Nanobody edits against a Nostocales leucine-rich repeat protein

A helical phenylalanine, flanked by the binder's aromatic rings, marked the site on the target, a leucine-rich repeat domain-containing protein from Nostocales. All structures and outcomes described here were computed, and none was measured.

Target sequence, possibly a single domain: MTEAELLQVIEKAARDGVTKLDLRFNQLSSLPAEIGQLTNLKILRLRGNPLPIPPEILDRPKPGDVKKILNFYFLLQ

Starting nanobody (VHH): QVQLQESGGGLVQAGESLRLSCAASGGAISSYLMGWFRQAPGKEREFVASIFAGDDFTYAMDFVKGRFTISRDNSKNTLYLQMNSLKPEDTAVYYCAALHELSNEDPIRFKTYWGQGTQVTVSS

Modelled complex:
């Protein structure tokens, strides 16, 4: 998935007010700050992407914890 | 906005310990994702360890795991880094960081606040 395609997915998800977003195995090397527009999001799946996010953050204490995952990712940026 | 000030750096021998402190003002550190970063001369700043808001979940990079421990004291509004078994390669300026999650409805903006740094020098 390209950066432009990911931005389109995020824009649609924001318009649709989605609560779950599955981006697993999409060859994503970065996340755009626009992902913060997904204010209704409760579950974000990112496993299987070359992101600097360890499994402990992605899956513990619960899988897909949006706040924990995004805060960690953007702290590193 | 939160302000961060590191202290506790200095010159030590390899194998010794140091404890770094990061005093915060203008915001409660319990509400932030807190972290330590370091920057050696001629290198990019690198992440060391973090402690999460709420549940005190911690994460440390493998190159310091078992040697460094991040912690906080909310009553003193202070973040700590206990550094044991120090090596010359740990020589760097150490920075405290706080990520404020601007969790409003739209847009969410991620903002990181940085301290000024404290020098740690480990001689062989």
């Amino acid at each position: 998935m390209t950066e432009a395609e990911l931005l389109q997915v995020i824009e649609k998800a924001a318009r649709d007010g989605v609560t779950k977003l599955d981006l697993r195995f999409n060859q994503l090397s970065s996340l755009p700050a626009e992902i913060g527009q997904l204010t209704n999001l409760k579950i974000l799946r990112l496993r299987g992407n070359p992101l600097p996010i360890p499994p402990e953050i992605l899956d513990r204490p619960k899988p897909g914890d949006v706040k924990k995952i995004l805060n960690f990712y953007f702290l590193l940026q | 906005q939160v302000q961060l000030q590191e202290s506790g750096g200095g010159l030590v021998q390899a194998g010794e310990s140091l404890r770094l402190s990061c005093a915060a003002s203008g915001g409660a550190i319990s509400s932030y994702l807190m972290g330590w970063f370091r920057q050696a001369p001629g290198k990019e700043r690198e992440f060391v360890a973090s402690i999460f808001a709420g549940d005190d979940f911690t994460y440390a990079m493998d190159f310091v795991k078992g040697r460094f421990t991040i912690s906080r004291d909310n009553s003193k509004n202070t973040l700590y880094l206990q550094m044991n078994s120090l090596k010359p390669e740990d020589t760097a300026v150490y920075y405290c960081a706080a990520l404020h999650e601007l969790s409003n409805e739209d847009p969410i903006r991620f903002k990181t606040y940085w301290g000024q740094g404290t020098q740690v020098t480990v001689s062989s």

Numbering ran sequentially along each chain, not by an antibody scheme. The target phenylalanine, F72, met binder F47, F52 and Y59, while nearby target L75 met binder L33, F37 and L99. Each variant was made from and compared with the current lead, initially the starting nanobody.

The first edit, Y59V, replaced a CDR2 tyrosine that lay against target P54, E56, I57 and F72. The variant ranked lower. Valine kept I57 and F72 but lost P54 and E56, suggesting that the ring's reach mattered, although binder F110 gained contact with target A33.

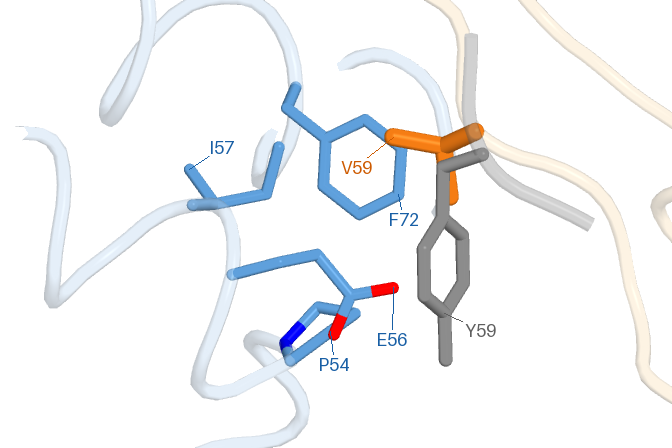
Y59V, with the old side chain in gray, the new one in orange, and target P54, E56, I57 and F72 in blue. The close-ups each come from a single predicted structure, whose polar contacts are dashed; the description keeps to bonds found in a majority of the models.

In CDR1, L33N changed a leucine resting on target N71 and L75. This edit was expected to reduce affinity sharply. No reliable binding geometry emerged, plausibly because a polar amide was a poor partner for the hydrocarbon side chain of L75.

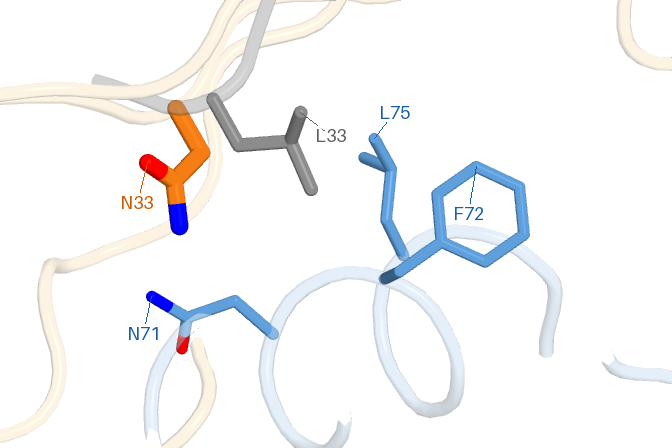
L33N beside target N71, F72 and L75.

F57I and E101A came together. Binder F57 had leaned on target E56, and E101 in CDR3 had formed a salt bridge with target K67. The pair ranked far lower, and its placement on the target was uncertain. Loss of the charge pair was a possible cause, but neither edit was tested alone.

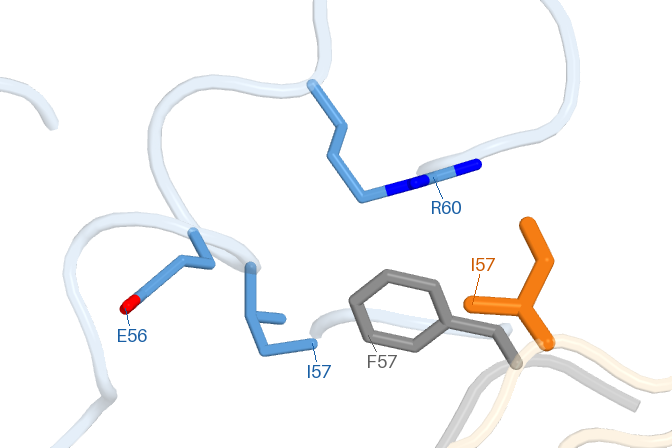
F57I near target E56, I57 and R60.

Y59V was then combined with E101Q, altering both the tyrosine spanning target P54, E56, I57 and F72 and the glutamate paired with target K67. A large reduction in affinity was expected. Valine again kept only I57 and F72, and the neutral glutamine merely grazed K67 and N71. Because Y59V alone had cost less, the salt bridge probably contributed.

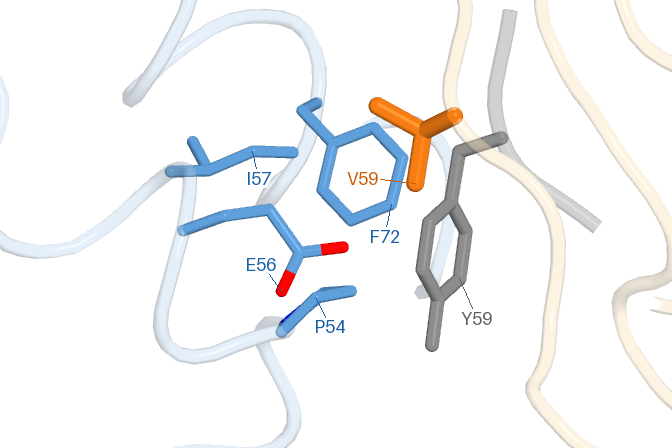
Y59V with target P54, E56, I57 and F72.

Another variant joined D55N, at a CDR2 aspartate that brushed target P61, with F110H, at a CDR3 ring seated on target L70 and F74. It ranked far below the current lead and could not be positioned with confidence. Histidine may have been too polar for that patch, or the lost charge may have mattered.

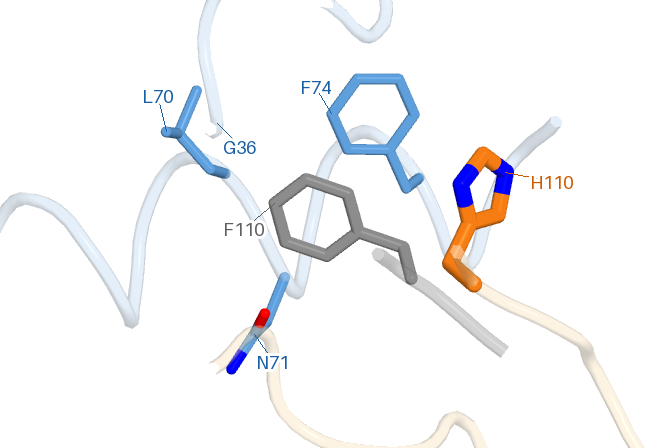
F110H among target G36, L70, N71 and F74.

S50R lengthened a small CDR2 residue that only just reached target F72 and L75. Predicted affinity was greatly reduced, with no dependable model of the complex. A long, charged side chain probably fitted poorly beside these hydrophobic residues.

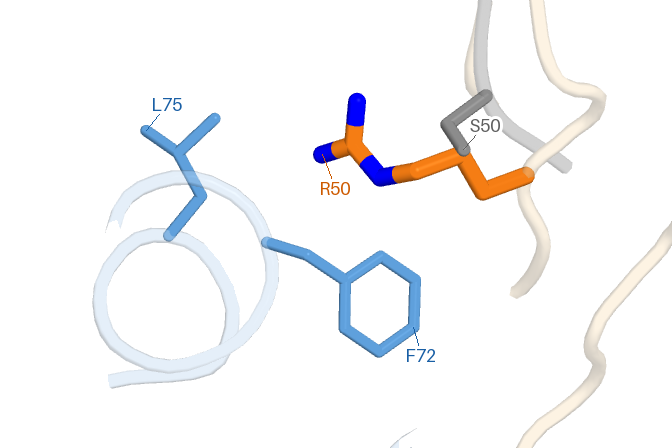
S50R next to target F72 and L75.

S50K put lysine in place of the same serine at the edge of target F72 and L75. This variant also ranked far lower and lacked a settled binding mode. Both results suggested that bulk, positive charge or both were unwelcome here.

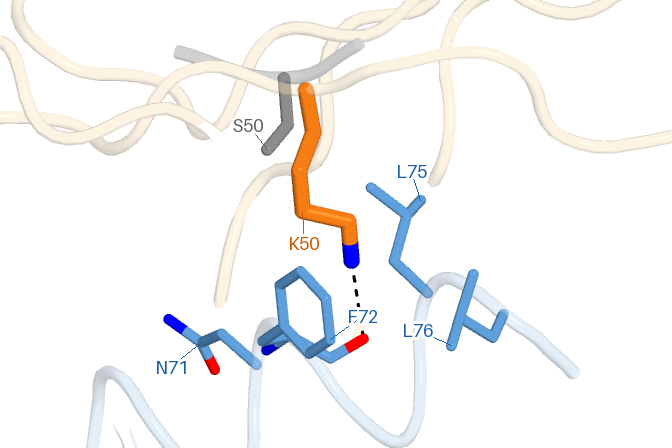
S50K facing target N71, F72, L75 and L76.

F52G removed a CDR2 ring lodged against target I57, K68 and F72, while D106Y changed a CDR3 residue with no consistent target contact. Together they were expected to reduce affinity severely. The complex became uncertain, perhaps because glycine left a hollow, although a cost from D106Y could not be excluded.

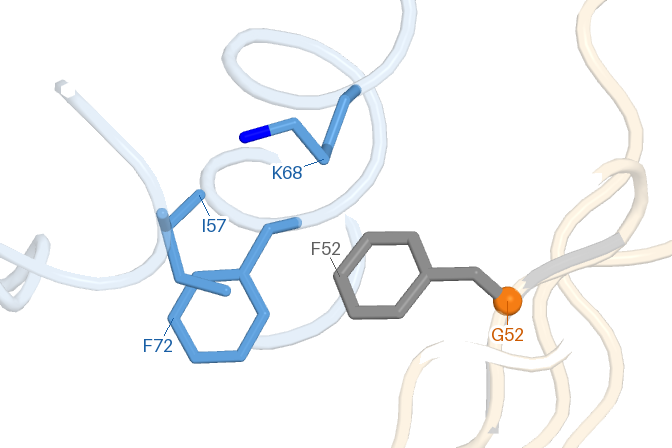
F52G, overlaid on the earlier design's pose, with target I57, K68 and F72.

D55F exchanged the aspartate skimming target P61 for an aromatic residue. The variant ranked far lower and gave no trustworthy pose. The faint original contact did not explain so large an effect.

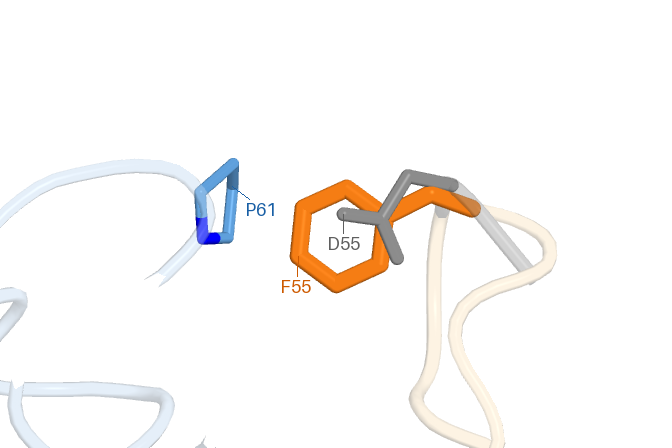
D55F, overlaid on the earlier design's pose, near target P61.

Within CDR3, F110G removed the ring covering target L70 and F74, and T112S trimmed a threonine lightly touching target F74 and L75. Expected affinity fell steeply, and the binder's position was unresolved. Uncovering the hydrophobic patch was a plausible cause, though the edits were not separated.

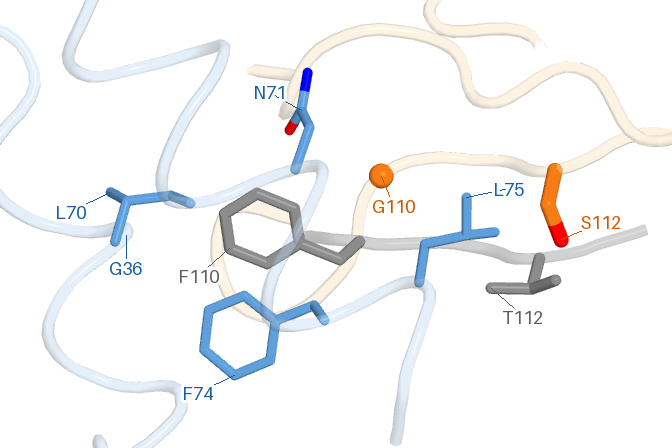
F110G and T112S with target G36, L70, N71, F74 and L75.

L33V shortened the leucine on target N71 and L75, and T112I enlarged the threonine bordering target F74 and L75. This combination ranked far lower, with no convincing arrangement of the chains. Both new residues were hydrophobic, so shape may have been the problem at either position.

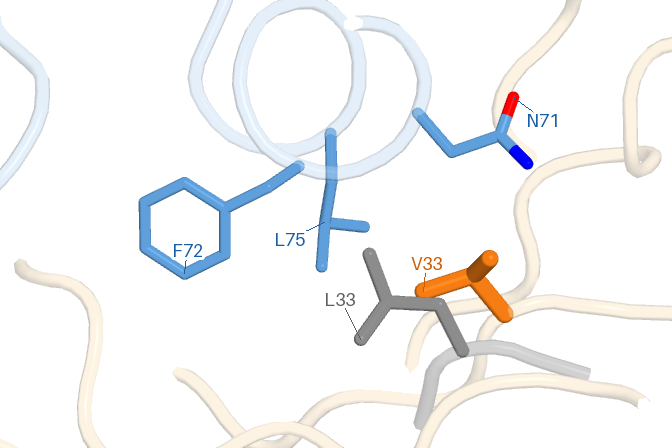
L33V beside target N71, F72 and L75.

I108F altered a CDR3 isoleucine in glancing contact with target A33, G36 and T39. The edit was expected to reduce affinity. Phenylalanine only skimmed target A33, E34 and Q37, apparently finding no snug place for its ring.

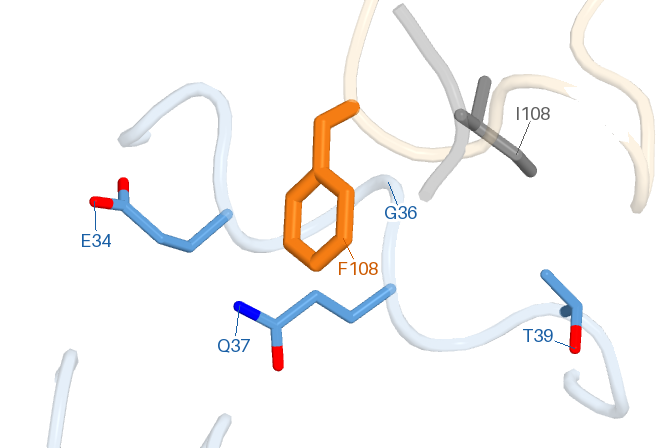
I108F near target E34, G36, Q37 and T39.

F52N, made alone, substituted a small amide for the ring on target I57, K68 and F72. It ranked far lower, leaving the binding geometry in doubt. Consistent with the earlier glycine variant, this pointed to a need for a large nonpolar side chain.

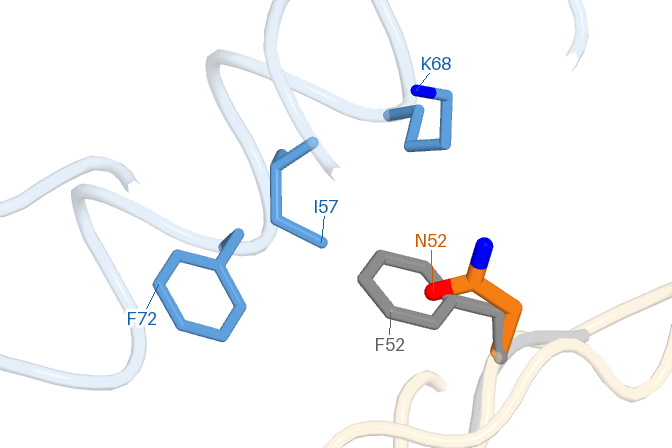
F52N, overlaid on the earlier design's pose, with target I57, K68 and F72.

L33A cut the leucine contacting target N71 and L75 back to a methyl group. A large loss of affinity was predicted. Alanine retained N71 but no longer reached L75, a loss that a new contact between binder D55 and target K68 seemingly could not offset.

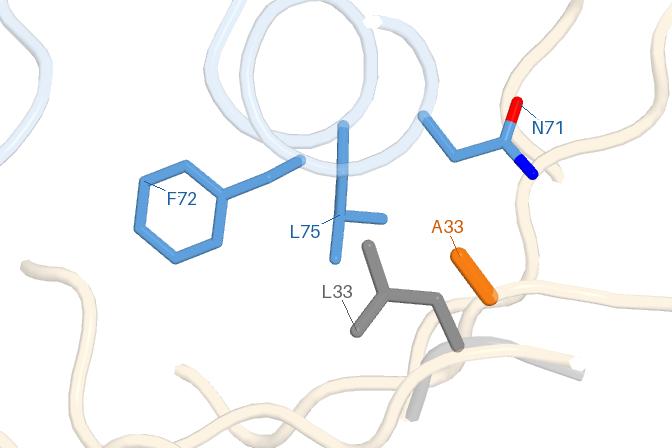
L33A with target N71, F72 and L75.

D106N neutralized an aspartate with no regular target partner, and I108K replaced the isoleucine grazing target A33, G36 and T39. The ranking was essentially unchanged, and the current lead was retained. N106 still made no lasting contact and K108 only brushed target A33 and Q37, suggesting that these peripheral positions tolerated polar side chains.

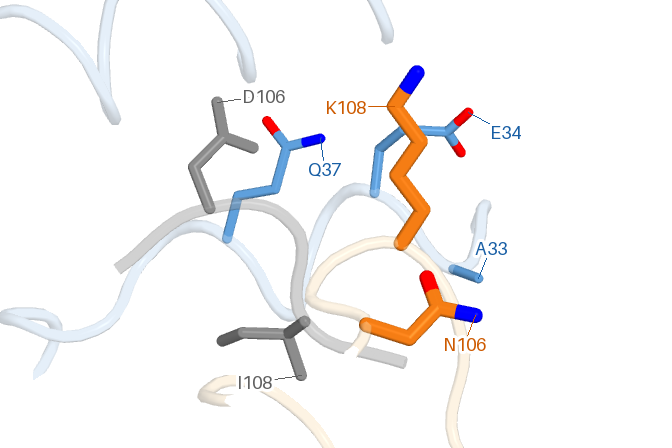
I108K and D106N near target A33, E34 and Q37, with the old binder overlaid on the new pose.

L33M was paired with F57E, changing the leucine on target N71 and L75 and the phenylalanine on target E56. The variant ranked higher and became the current lead. Methionine kept N71 and L75 and added F72, while glutamate formed salt bridges with target R60 and K68. Longer, flexible hydrophobic reach and complementary charge could each have helped, but their shares were not isolated.

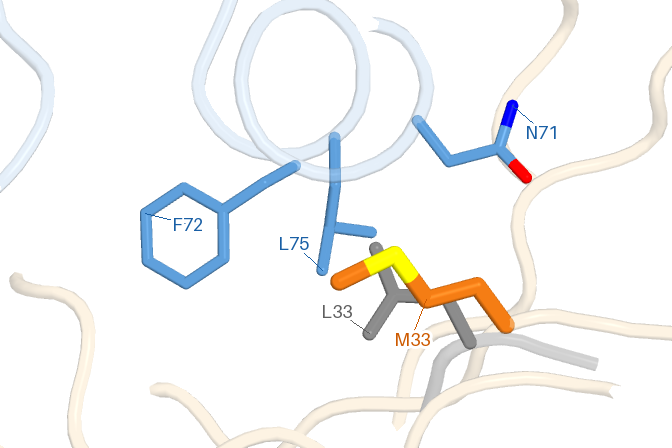
L33M beside target N71, F72 and L75.

On that background, P107R replaced a CDR3 proline lying against target Q37. The edit was expected to enhance affinity and was carried forward. Arginine still rested on Q37, and neighboring binder I108 gained a backbone-to-backbone hydrogen bond with target G36. Removing proline's constraint may have let the loop settle closer.

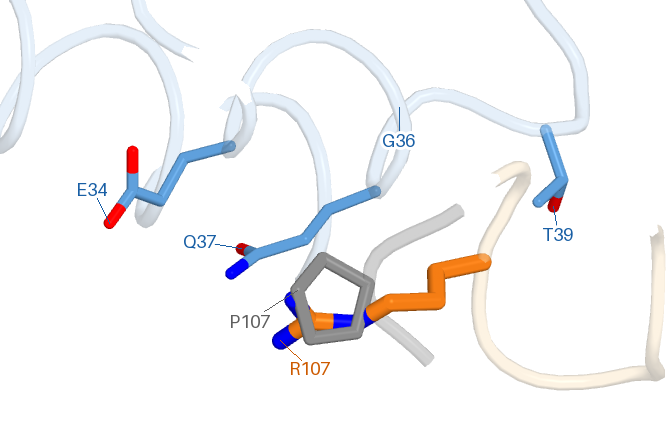
P107R with target E34, G36, Q37 and T39.

S103R and F110W changed a CDR3 serine without a steady target contact and the phenylalanine that, in the current lead, sat on target F74. The pair ranked higher, and both edits were kept. R103 hydrogen-bonded to the backbone of target T39. W110 covered target I35, G36, L70 and F74 and hydrogen-bonded to N71, while binder E101 regained close packing with target K67. Tryptophan's broad ring and NH donor appeared to suit this patch, although arginine's reach could also have accounted for the gain.

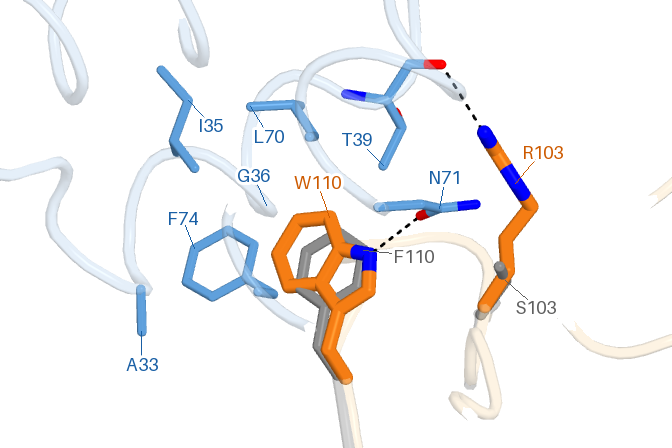
F110W and S103R among target A33, I35, G36, T39, L70, N71 and F74.

E57R reversed the charge paired with target R60 and K68, and W110V shrank the residue engaging target I35, G36, L70, N71 and F74. These edits were expected to reduce affinity greatly, and no credible pose remained. Charge repulsion, lost aromatic packing or both were likely responsible.

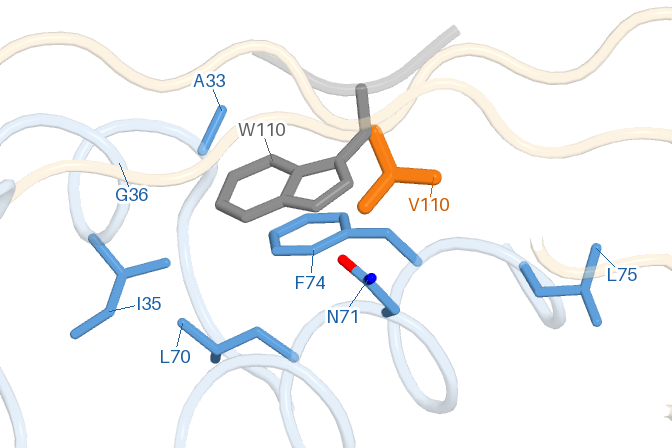
W110V, overlaid on the earlier design's pose, with target residues including I35, G36, L70, N71 and F74.

The best design carried L33M, F57E, S103R, P107R and F110W. It ranked far higher than the starting nanobody, and its interface was predicted with confidence.

Final sequence: QVQLQESGGGLVQAGESLRLSCAASGGAISSYMMGWFRQAPGKEREFVASIFAGDDETYAMDFVKGRFTISRDNSKNTLYLQMNSLKPEDTAVYYCAALHELRNEDRIRWKTYWGQGTQVTVSS

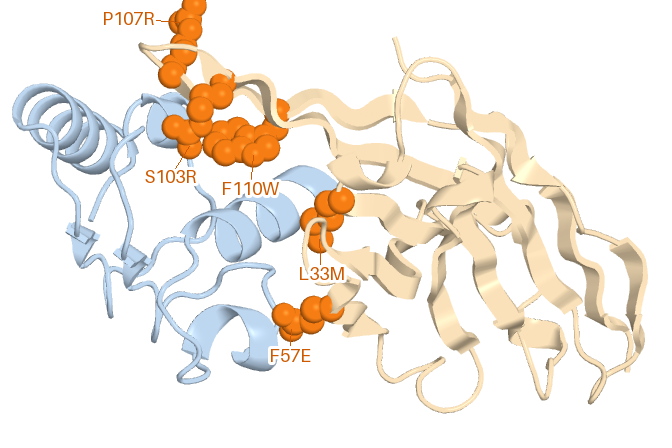
The final complex, with the target in pale blue, the binder in pale orange, and side chains that differ from the start as orange spheres.

Overall, the predictions favored hydrophobic cover of the target helix bearing F72, F74 and L75. On the binder, this meant aromatic rings at 52 and 59, a long nonpolar residue such as methionine at 33, and a large aromatic such as tryptophan at 110, supported by the unedited F37, F47 and L99. Around that core they favored acidic binder residues facing target bases: E57 with R60 and K68, D55 with K68, and E101 with K67. Along target G36 to T39, they favored arginine over proline at binder 107, with hydrogen bonds to the target backbone from binder R103 and I108. Support for M33, E57, R103 and W110 came only from paired edits.

The predictions disfavored shorter or polar residues at binder 33, loss of the rings at 52 and 59, long cations in place of the small S50, and phenylalanine at 55 or 108. On the less direct evidence of combined edits, they also argued against removing the charge at 101, placing a positive charge at 57, or putting a smaller residue than phenylalanine at 110.